Student: The target is the chemoreceptor glutamine deamidase CheD from a Marinilabiliales bacterium.

Target sequence: MKKTVYVNTGALAFGSENVILNSGAIGSCVVVTIFDKEKRIGAMAHIMLPGESPKKHKPSNKYAANAIRNLHNYFVETTSKSENLICCIVGGANVLRKKDDRLCRDIIKSVEEEILKNNLIISKRNVGDELRRTMQFDTSTGDVFYSIGNSGLSLLWSIDN

Starting minibinder: EEEFAVDDDEFQDLMDDLREAQYEFIENGGDEETVDLIDDLLEFAATFFGDNGDDETEAELENAMSKMSKISGKDARKILKKIKRAERKFKR

Predicted starting complex, target first:
């Protein structure tokens, strides 16, 4: 039976075999998944803020730069080849319906910039707009699902598509 | 008891609103000590309201709120007001 691991805001987790990584609700945060399709190992980060952690904090996966560097470093440690890494991002919704949605713009931009800086390529993205999402990543198959609002799960990425 | 705490839209709206306020404080040139304190407030609030928080989590939240109340400025008061509203609504 598969085990679900919740990756709450600011958290980062890894999984393989019978592990499903579940983001929970995604509002203005951005969730990033990486799957090594050859080694069949995966990771998820639930990122809260753009940029880097302030100097006075311990390094924190709440920030885009810290989280994405830690995701990438994990796959360097597993000796994963970059061409095998599938990266998906979901979130950044203006759930509060503010006129100037600076946080959502900045976090999406920061996440995308940090992914590129770490030599990763985004395979699928579902970001922006105004509705909450969820994300489920089945590390045994590599399948990435998402929901929007009250919808059921839809397929975002699969090795067979 | 706590389920999947993240499916309460009002709770999630609060957490997103607090993130917006933190980001505004940072963008307005807020000092690092206050940013650290806001970070702690958000973490304790998420733990306390998202889980069936315990006495230790409540004490940490109250201590951080007390420190925050000593900081002048409308951004600090805005954050405290939002957390106090959440305490009334989501009290365990």

Tutor: All structures and binding outcomes here are computed predictions, and none has been measured.

Student: What do the binder replacements Asp16Thr and Val35Leu do?

Tutor: The modelled interaction gets weaker, with no reliable placement of the binder. Asp16, in helix 1, hydrogen-bonds to the target's Ser28, including its backbone, and forms a salt bridge with Arg132. Neutral threonine cannot supply that bridge. Val35, in helix 2, rests against the target's Pro54, so either replacement could matter.

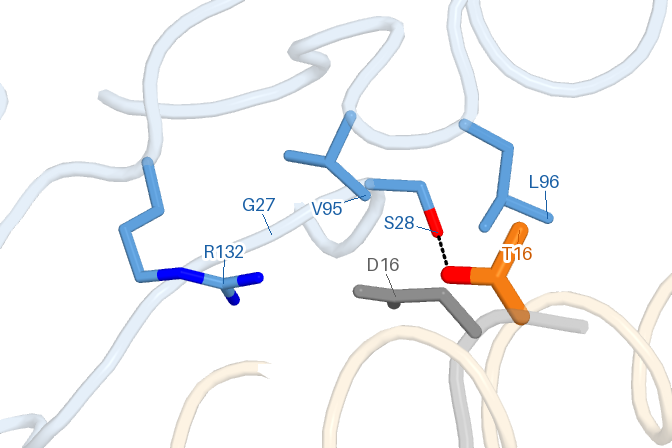
Asp16Thr near the target's Ser28 and Arg132, with the old side chain gray, the new one orange and target residues blue. Dashes in these pictures mark polar contacts in a single prediction; the text goes by what most predictions agree on, which may be fewer bonds.

Student: And Glu20Ile with Asp39Phe?

Tutor: This mutant comes out behind in the prediction and has no dependable pose. Glu20 lies against the target's Lys98 and Leu103, while Asp39 grazes Lys62 and Tyr63. Removing two acids near lysines may be costly, but their effects cannot be separated.

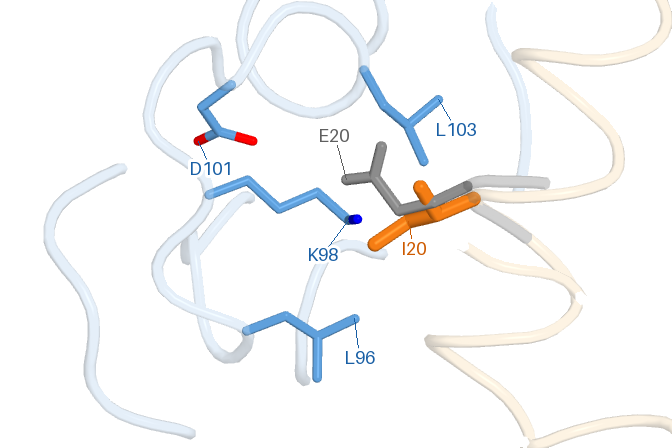
Glu20Ile beside the target's Lys98, Asp101 and Leu103.

Student: What about Tyr23Ile and Glu24Leu?

Tutor: The pair is computed to be unfavorable, and the binding position becomes uncertain. Tyr23 sits against the target's Pro50, Arg102 and Leu103 and hydrogen-bonds to Asp106. Isoleucine has neither its ring nor its hydroxyl. Glu24 has no lasting contact, making position 23 the likelier cause.

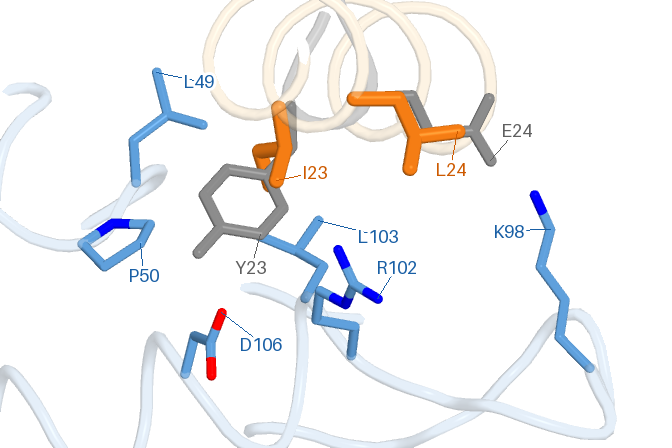
Tyr23Ile and Glu24Leu overlaid on the baseline pose, near the target's Pro50, Arg102 and Asp106.

Student: How does Asp16Tyr fare with Arg19Val?

Tutor: It falls behind in the prediction, without a trustworthy pose. A bulky ring replaces the small acid at the target's Ser28, and valine probably cannot span Cys29, Met48 and Leu103 as Arg19 does.

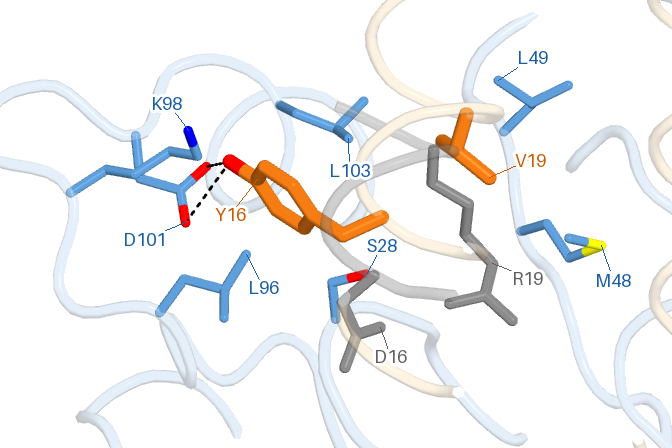
Asp16Tyr and Arg19Val near the target's Ser28, Met48 and Leu103.

Student: Suppose Asp16Tyr is paired with Asp36Asn.

Tutor: The modelled interaction weakens, and the placement is again unresolved. Asp36 has no persistent target contact in this baseline, so suspicion falls on losing Asp16's hydrogen bonds and charge.

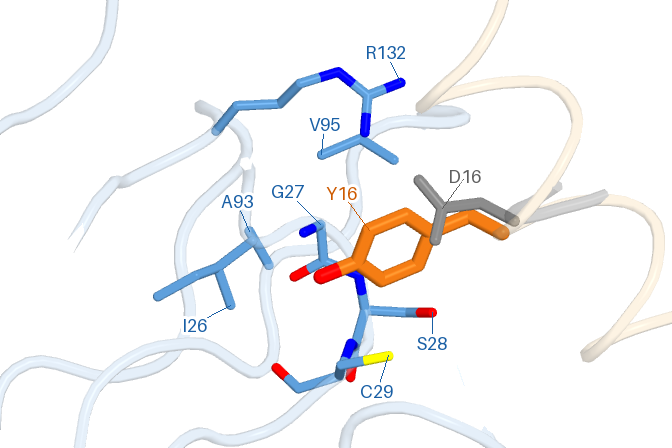
Asp16Tyr overlaid on the baseline pose, near the target's Gly27, Ser28 and Arg132.

Student: What happens with Asp8Glu and Arg19Tyr?

Tutor: The modelled interaction gets stronger, and both replacements enter the baseline. Tyr19 keeps arginine's contacts with the target's Cys29 and Met48, gives up Leu103, and gains a hydrogen bond to Thr9. The longer Glu8 just reaches the target's Ala25, where aspartate had no stable contact. Either could contribute, and the gain comes despite binder Asp13 leaving the target's Leu96.

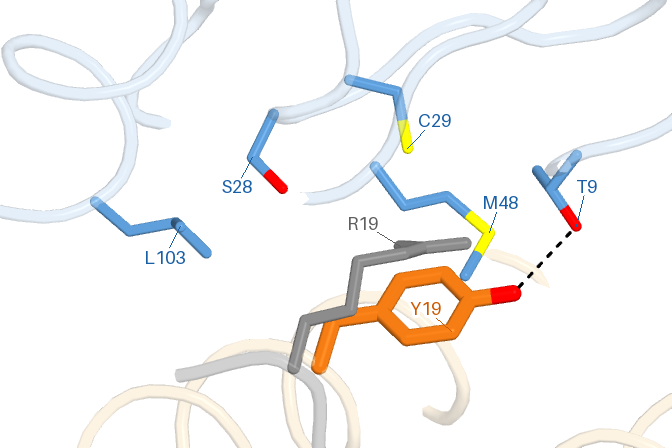
Arg19Tyr beside the target's Thr9, Cys29 and Met48.

Student: From that baseline, what about Glu8Ile and Asp17Leu?

Tutor: They come out behind in the prediction. Leu17 settles against the target's Leu96, which aspartate only brushed, but Ile8 loses Ala25 and binder Glu32 loses the target's Pro54. The added nonpolar contact apparently does not compensate.

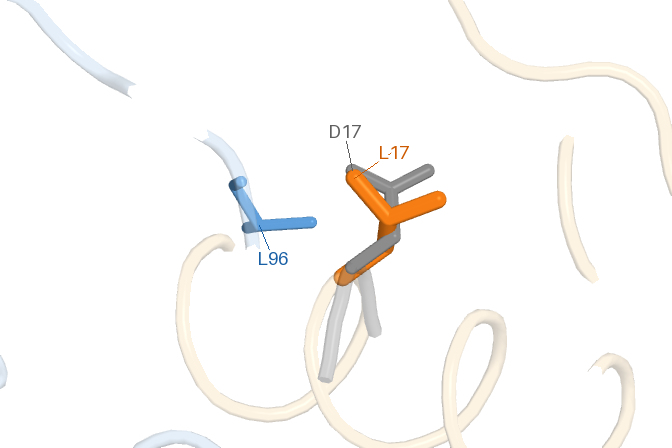
Asp17Leu beside the target's Leu96.

Student: And Gln12Glu with Asp36Glu?

Tutor: That combination is computed to be unfavorable. Glu12 stays against the target's Ala25 and trades a backbone hydrogen bond with Arg132 for a salt bridge. Position 36 shifts from the target's Lys55 to Pro54, and binder Asp39 loses its backbone hydrogen bond with Lys62. A new salt bridge need not bring a net gain.

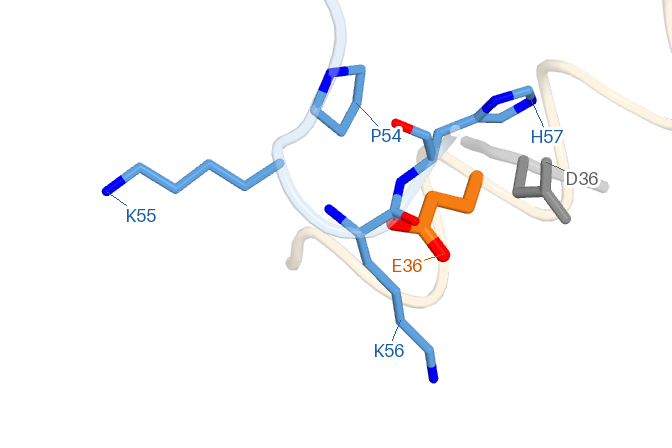
Asp36Glu near the target's Pro54 and Lys55.

Student: What do Asp13Gln and Glu43Tyr do?

Tutor: They weaken the modelled interaction. Gln13 touches the target's Leu96 and hydrogen-bonds to the Val95 backbone, but gives up the Arg132 salt bridge. Binder Asp16 loses its bridge to that arginine too, although Asp9 gains one. Tyr43 drops glutamate's faint contact with the target's Lys62. Removing acids near these positive residues may explain the decline.

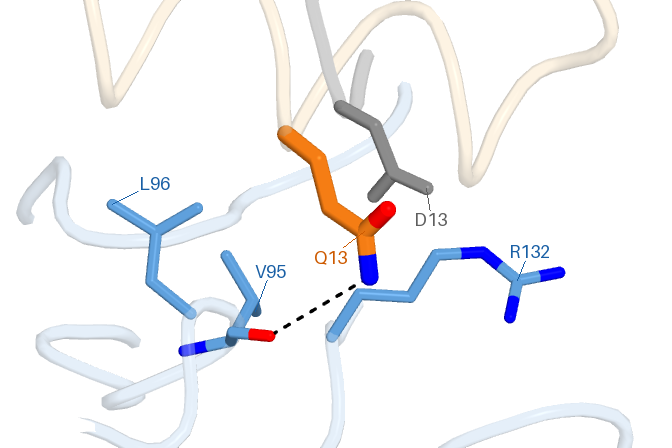
Asp13Gln near the target's Val95, Leu96 and Arg132.

Student: How about Glu20Tyr and Asp36Trp?

Tutor: The prediction puts this mutant behind. Tyr20 keeps the target's Lys98 and Leu103, adds Leu96 and removes a like-charge pairing with Asp101, but sacrifices a salt bridge to Lys98. Trp36 meets the target's Lys55 as aspartate did, now without a complementary charge. The contacts do not settle which replacement is responsible.

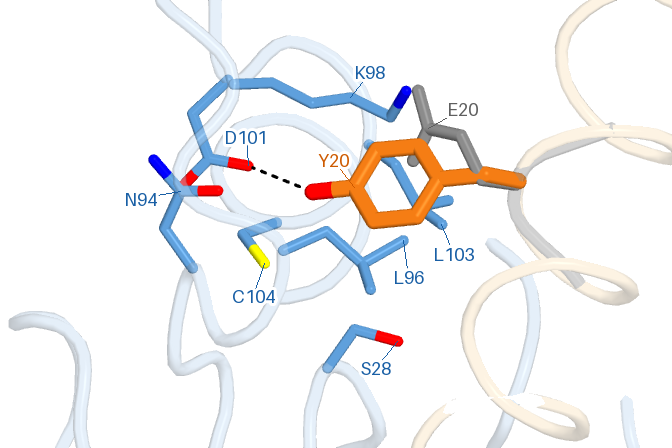
Glu20Tyr among the target's Leu96, Lys98, Asp101 and Leu103.

Student: What about Glu8Arg with Glu20Asp?

Tutor: The prediction is essentially level, so the baseline stays. Arg8 loses only a light touch on the target's Ala25. Asp20 swaps Leu103 for Leu96 while keeping both the Lys98 salt bridge and the proximity to Asp101, so the charge pattern there is preserved.

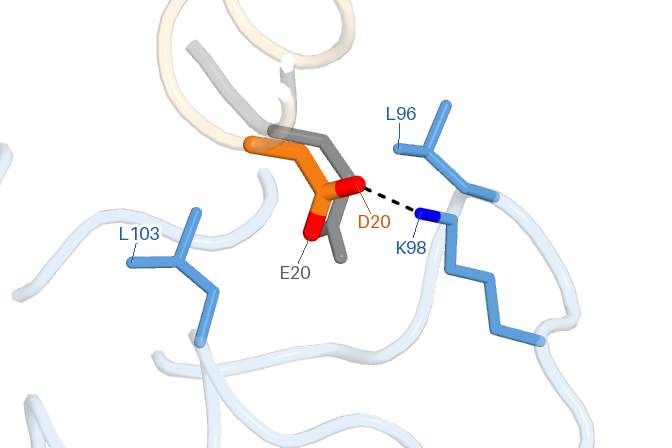
Glu20Asp beside the target's Leu96, Lys98 and Leu103.

Student: And Asp16Glu with Tyr23Phe?

Tutor: The modelled interaction gets much weaker, and no convincing pose emerges. Glutamate keeps the charge, but its extra carbon may misplace the hydrogen bonds to the target's Ser28. Phenylalanine keeps the ring but lacks the hydroxyl for the target's Asp106. Together, these conservative replacements seem to disturb precise geometry, though their shares are unknown.

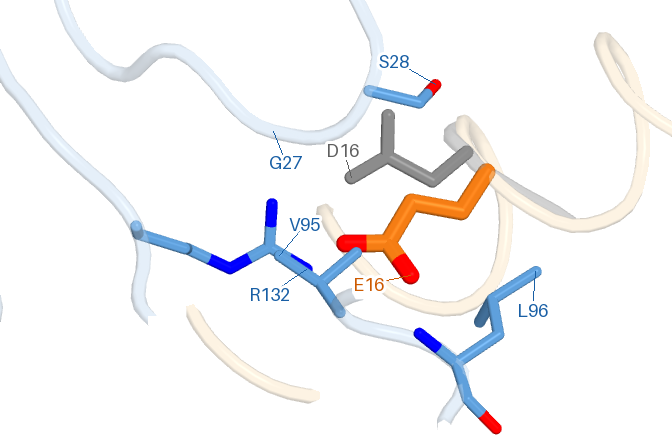
Asp16Glu overlaid on the baseline pose, near the target's Ser28 and Arg132.

Student: How do Gln12Glu and Tyr19Ser fare?

Tutor: They are computed to be unfavorable, leaving the placement in doubt. Gln12 contacts the target's Ala25 and Arg132, and Tyr19 contacts Thr9, Cys29 and Met48. Serine has much less reach, but Gln12Glu also appeared in an earlier mutant that fell behind, so the missing ring may not be the cause.

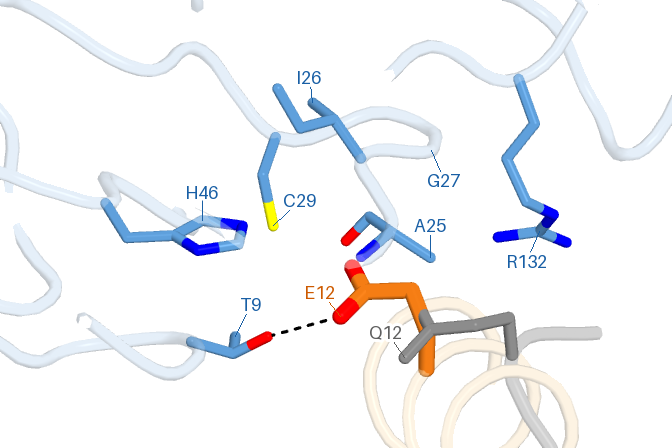
Gln12Glu near the target's Ala25 and Arg132.

Student: What happens with Asp9Glu and Asp36Trp?

Tutor: This mutant comes out far behind in the prediction, with no credible pose. Asp9 only skims the target's Arg132, and Asp36 lies against Lys55. Trp36 was compatible with a defined pose earlier, so these contacts do not explain so large a drop.

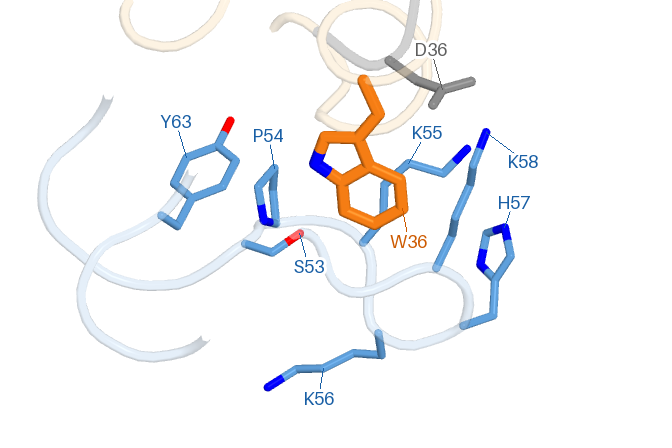
Asp36Trp overlaid on the baseline pose, near the target's Pro54, Lys55 and Lys58.

Student: What about Glu20Phe and Glu43Asp?

Tutor: The modelled interaction gets much stronger, and both join the baseline. Phe20 lies against the target's Ser28, Lys98 and Leu103, shedding both the Lys98 salt bridge and the like charge near Asp101. Asp43 turns a marginal contact with the target's Lys62 into a salt bridge. Binder Glu8 now meets the target's Gly24 and hydrogen-bonds to the Ala25 backbone, while binder Asp16 loses Val95 and its Arg132 bridge.

A ring without a hydroxyl may suit the nonpolar parts of Lys98 and Leu103. However, isoleucine, tyrosine and phenylalanine each came with a different partner replacement, so Phe20 cannot take sole credit.

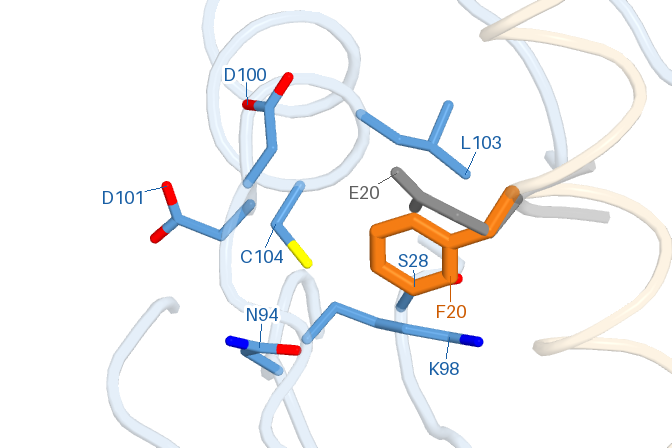
Glu20Phe among the target's Ser28, Lys98, Asp101 and Leu103.

Student: On that baseline, what do Glu2Asn and Tyr19Ala do?

Tutor: They leave the prediction about unchanged and are not kept. Position 2, in a loop, stays clear of the target. Tyr19 now contacts the target's Met48, Leu49 and Lys62, and alanine retains only Met48. Binder Met15 picks up the target's Thr9 and Met48, and binder Gln22 picks up Leu49, so neighbors may compensate for the ring.

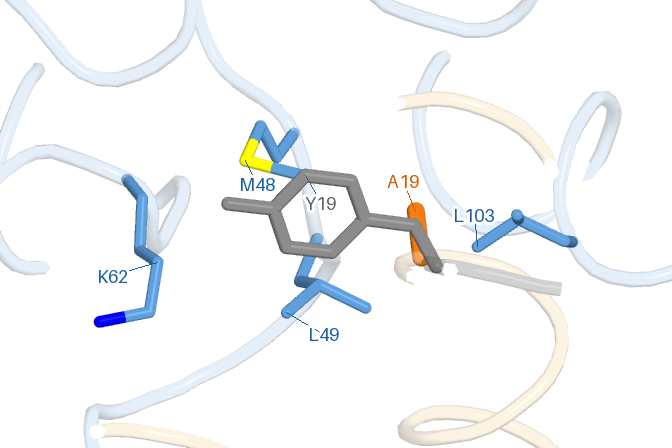
Tyr19Ala near the target's Met48, Leu49 and Lys62.

Student: And Glu2Asn with Ala46Ile?

Tutor: The modelled interaction weakens. Asn2 again makes no lasting contact, while Ile46 in helix 2 grazes the target's Thr9, which alanine did not. Binder Asp16 regains the target's Val95 and Arg132, but binder Glu8 loses Gly24 and Ala25. The added bulk may shift how the binder sits.

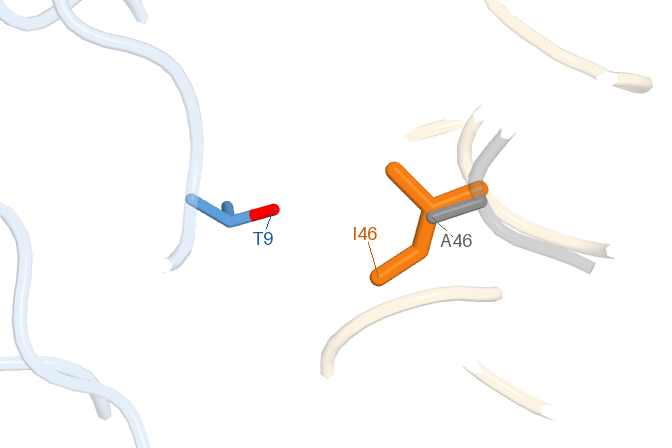
Ala46Ile beside the target's Thr9.

Student: What about Glu2Asn with Phe11Tyr?

Tutor: It is computed to be unfavorable, and the baseline stands. Neither position consistently touches the target, before or after. Still, binder Asp13, Asp16 and Asp17 lose contacts with the target's Leu96, Ser28 and Lys98, respectively. Any effect is presumably indirect, perhaps through the seating of helix 1.

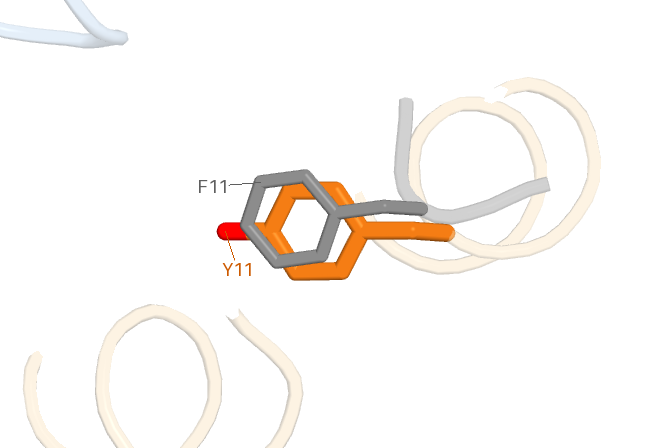
Phe11Tyr, with no target residue close enough to be drawn.

Student: Which design is best overall?

Tutor: The one carrying Asp8Glu, Arg19Tyr, Glu20Phe and Glu43Asp. It comes out far ahead of the start in the prediction, with a confidently modelled interface.

Final sequence: EEEFAVDEDEFQDLMDDLYFAQYEFIENGGDEETVDLIDDLLDFAATFFGDNGDDETEAELENAMSKMSKISGKDARKILKKIKRAERKFKR

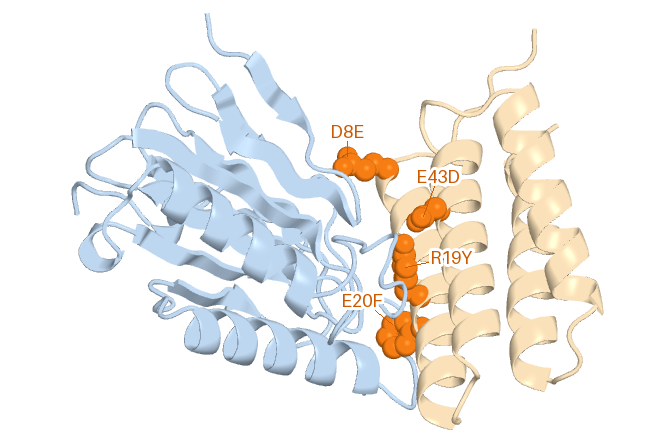
The final complex, with the target pale blue, the binder pale orange and side chains that differ from the start as orange spheres.

Student: What does this target want from a binder?

Tutor: The predictions favor an acidic first helix with well-placed rings. Binder Asp16 hydrogen-bonds to the target's Ser28, and binder Tyr23 lies against Pro50, Arg102 and Leu103 while hydrogen-bonding to Asp106. Every mutant altering either position falls behind. Phenylalanine at 20 appears to suit the target's Lys98 and Leu103, whereas position 19 accepts alanine as well as tyrosine in that setting.

Around these, the predictions favor binder Glu8 reaching the target's Ala25 backbone, Gln12 against Ala25, Asp9 and Asp13 pairing with Arg132, and Asp17 pairing with Lys98. On helix 2, binder aspartates at 36, 39, 40 and 43 face the target's Lys55, Lys58 and Lys62.

They argue against changing the length or charge at 16, removing the hydroxyl at 23, putting large rings in place of helix 2's acids, or adding bulk at 11 or 46. Since every replacement comes in a pair, these preferences remain inferences.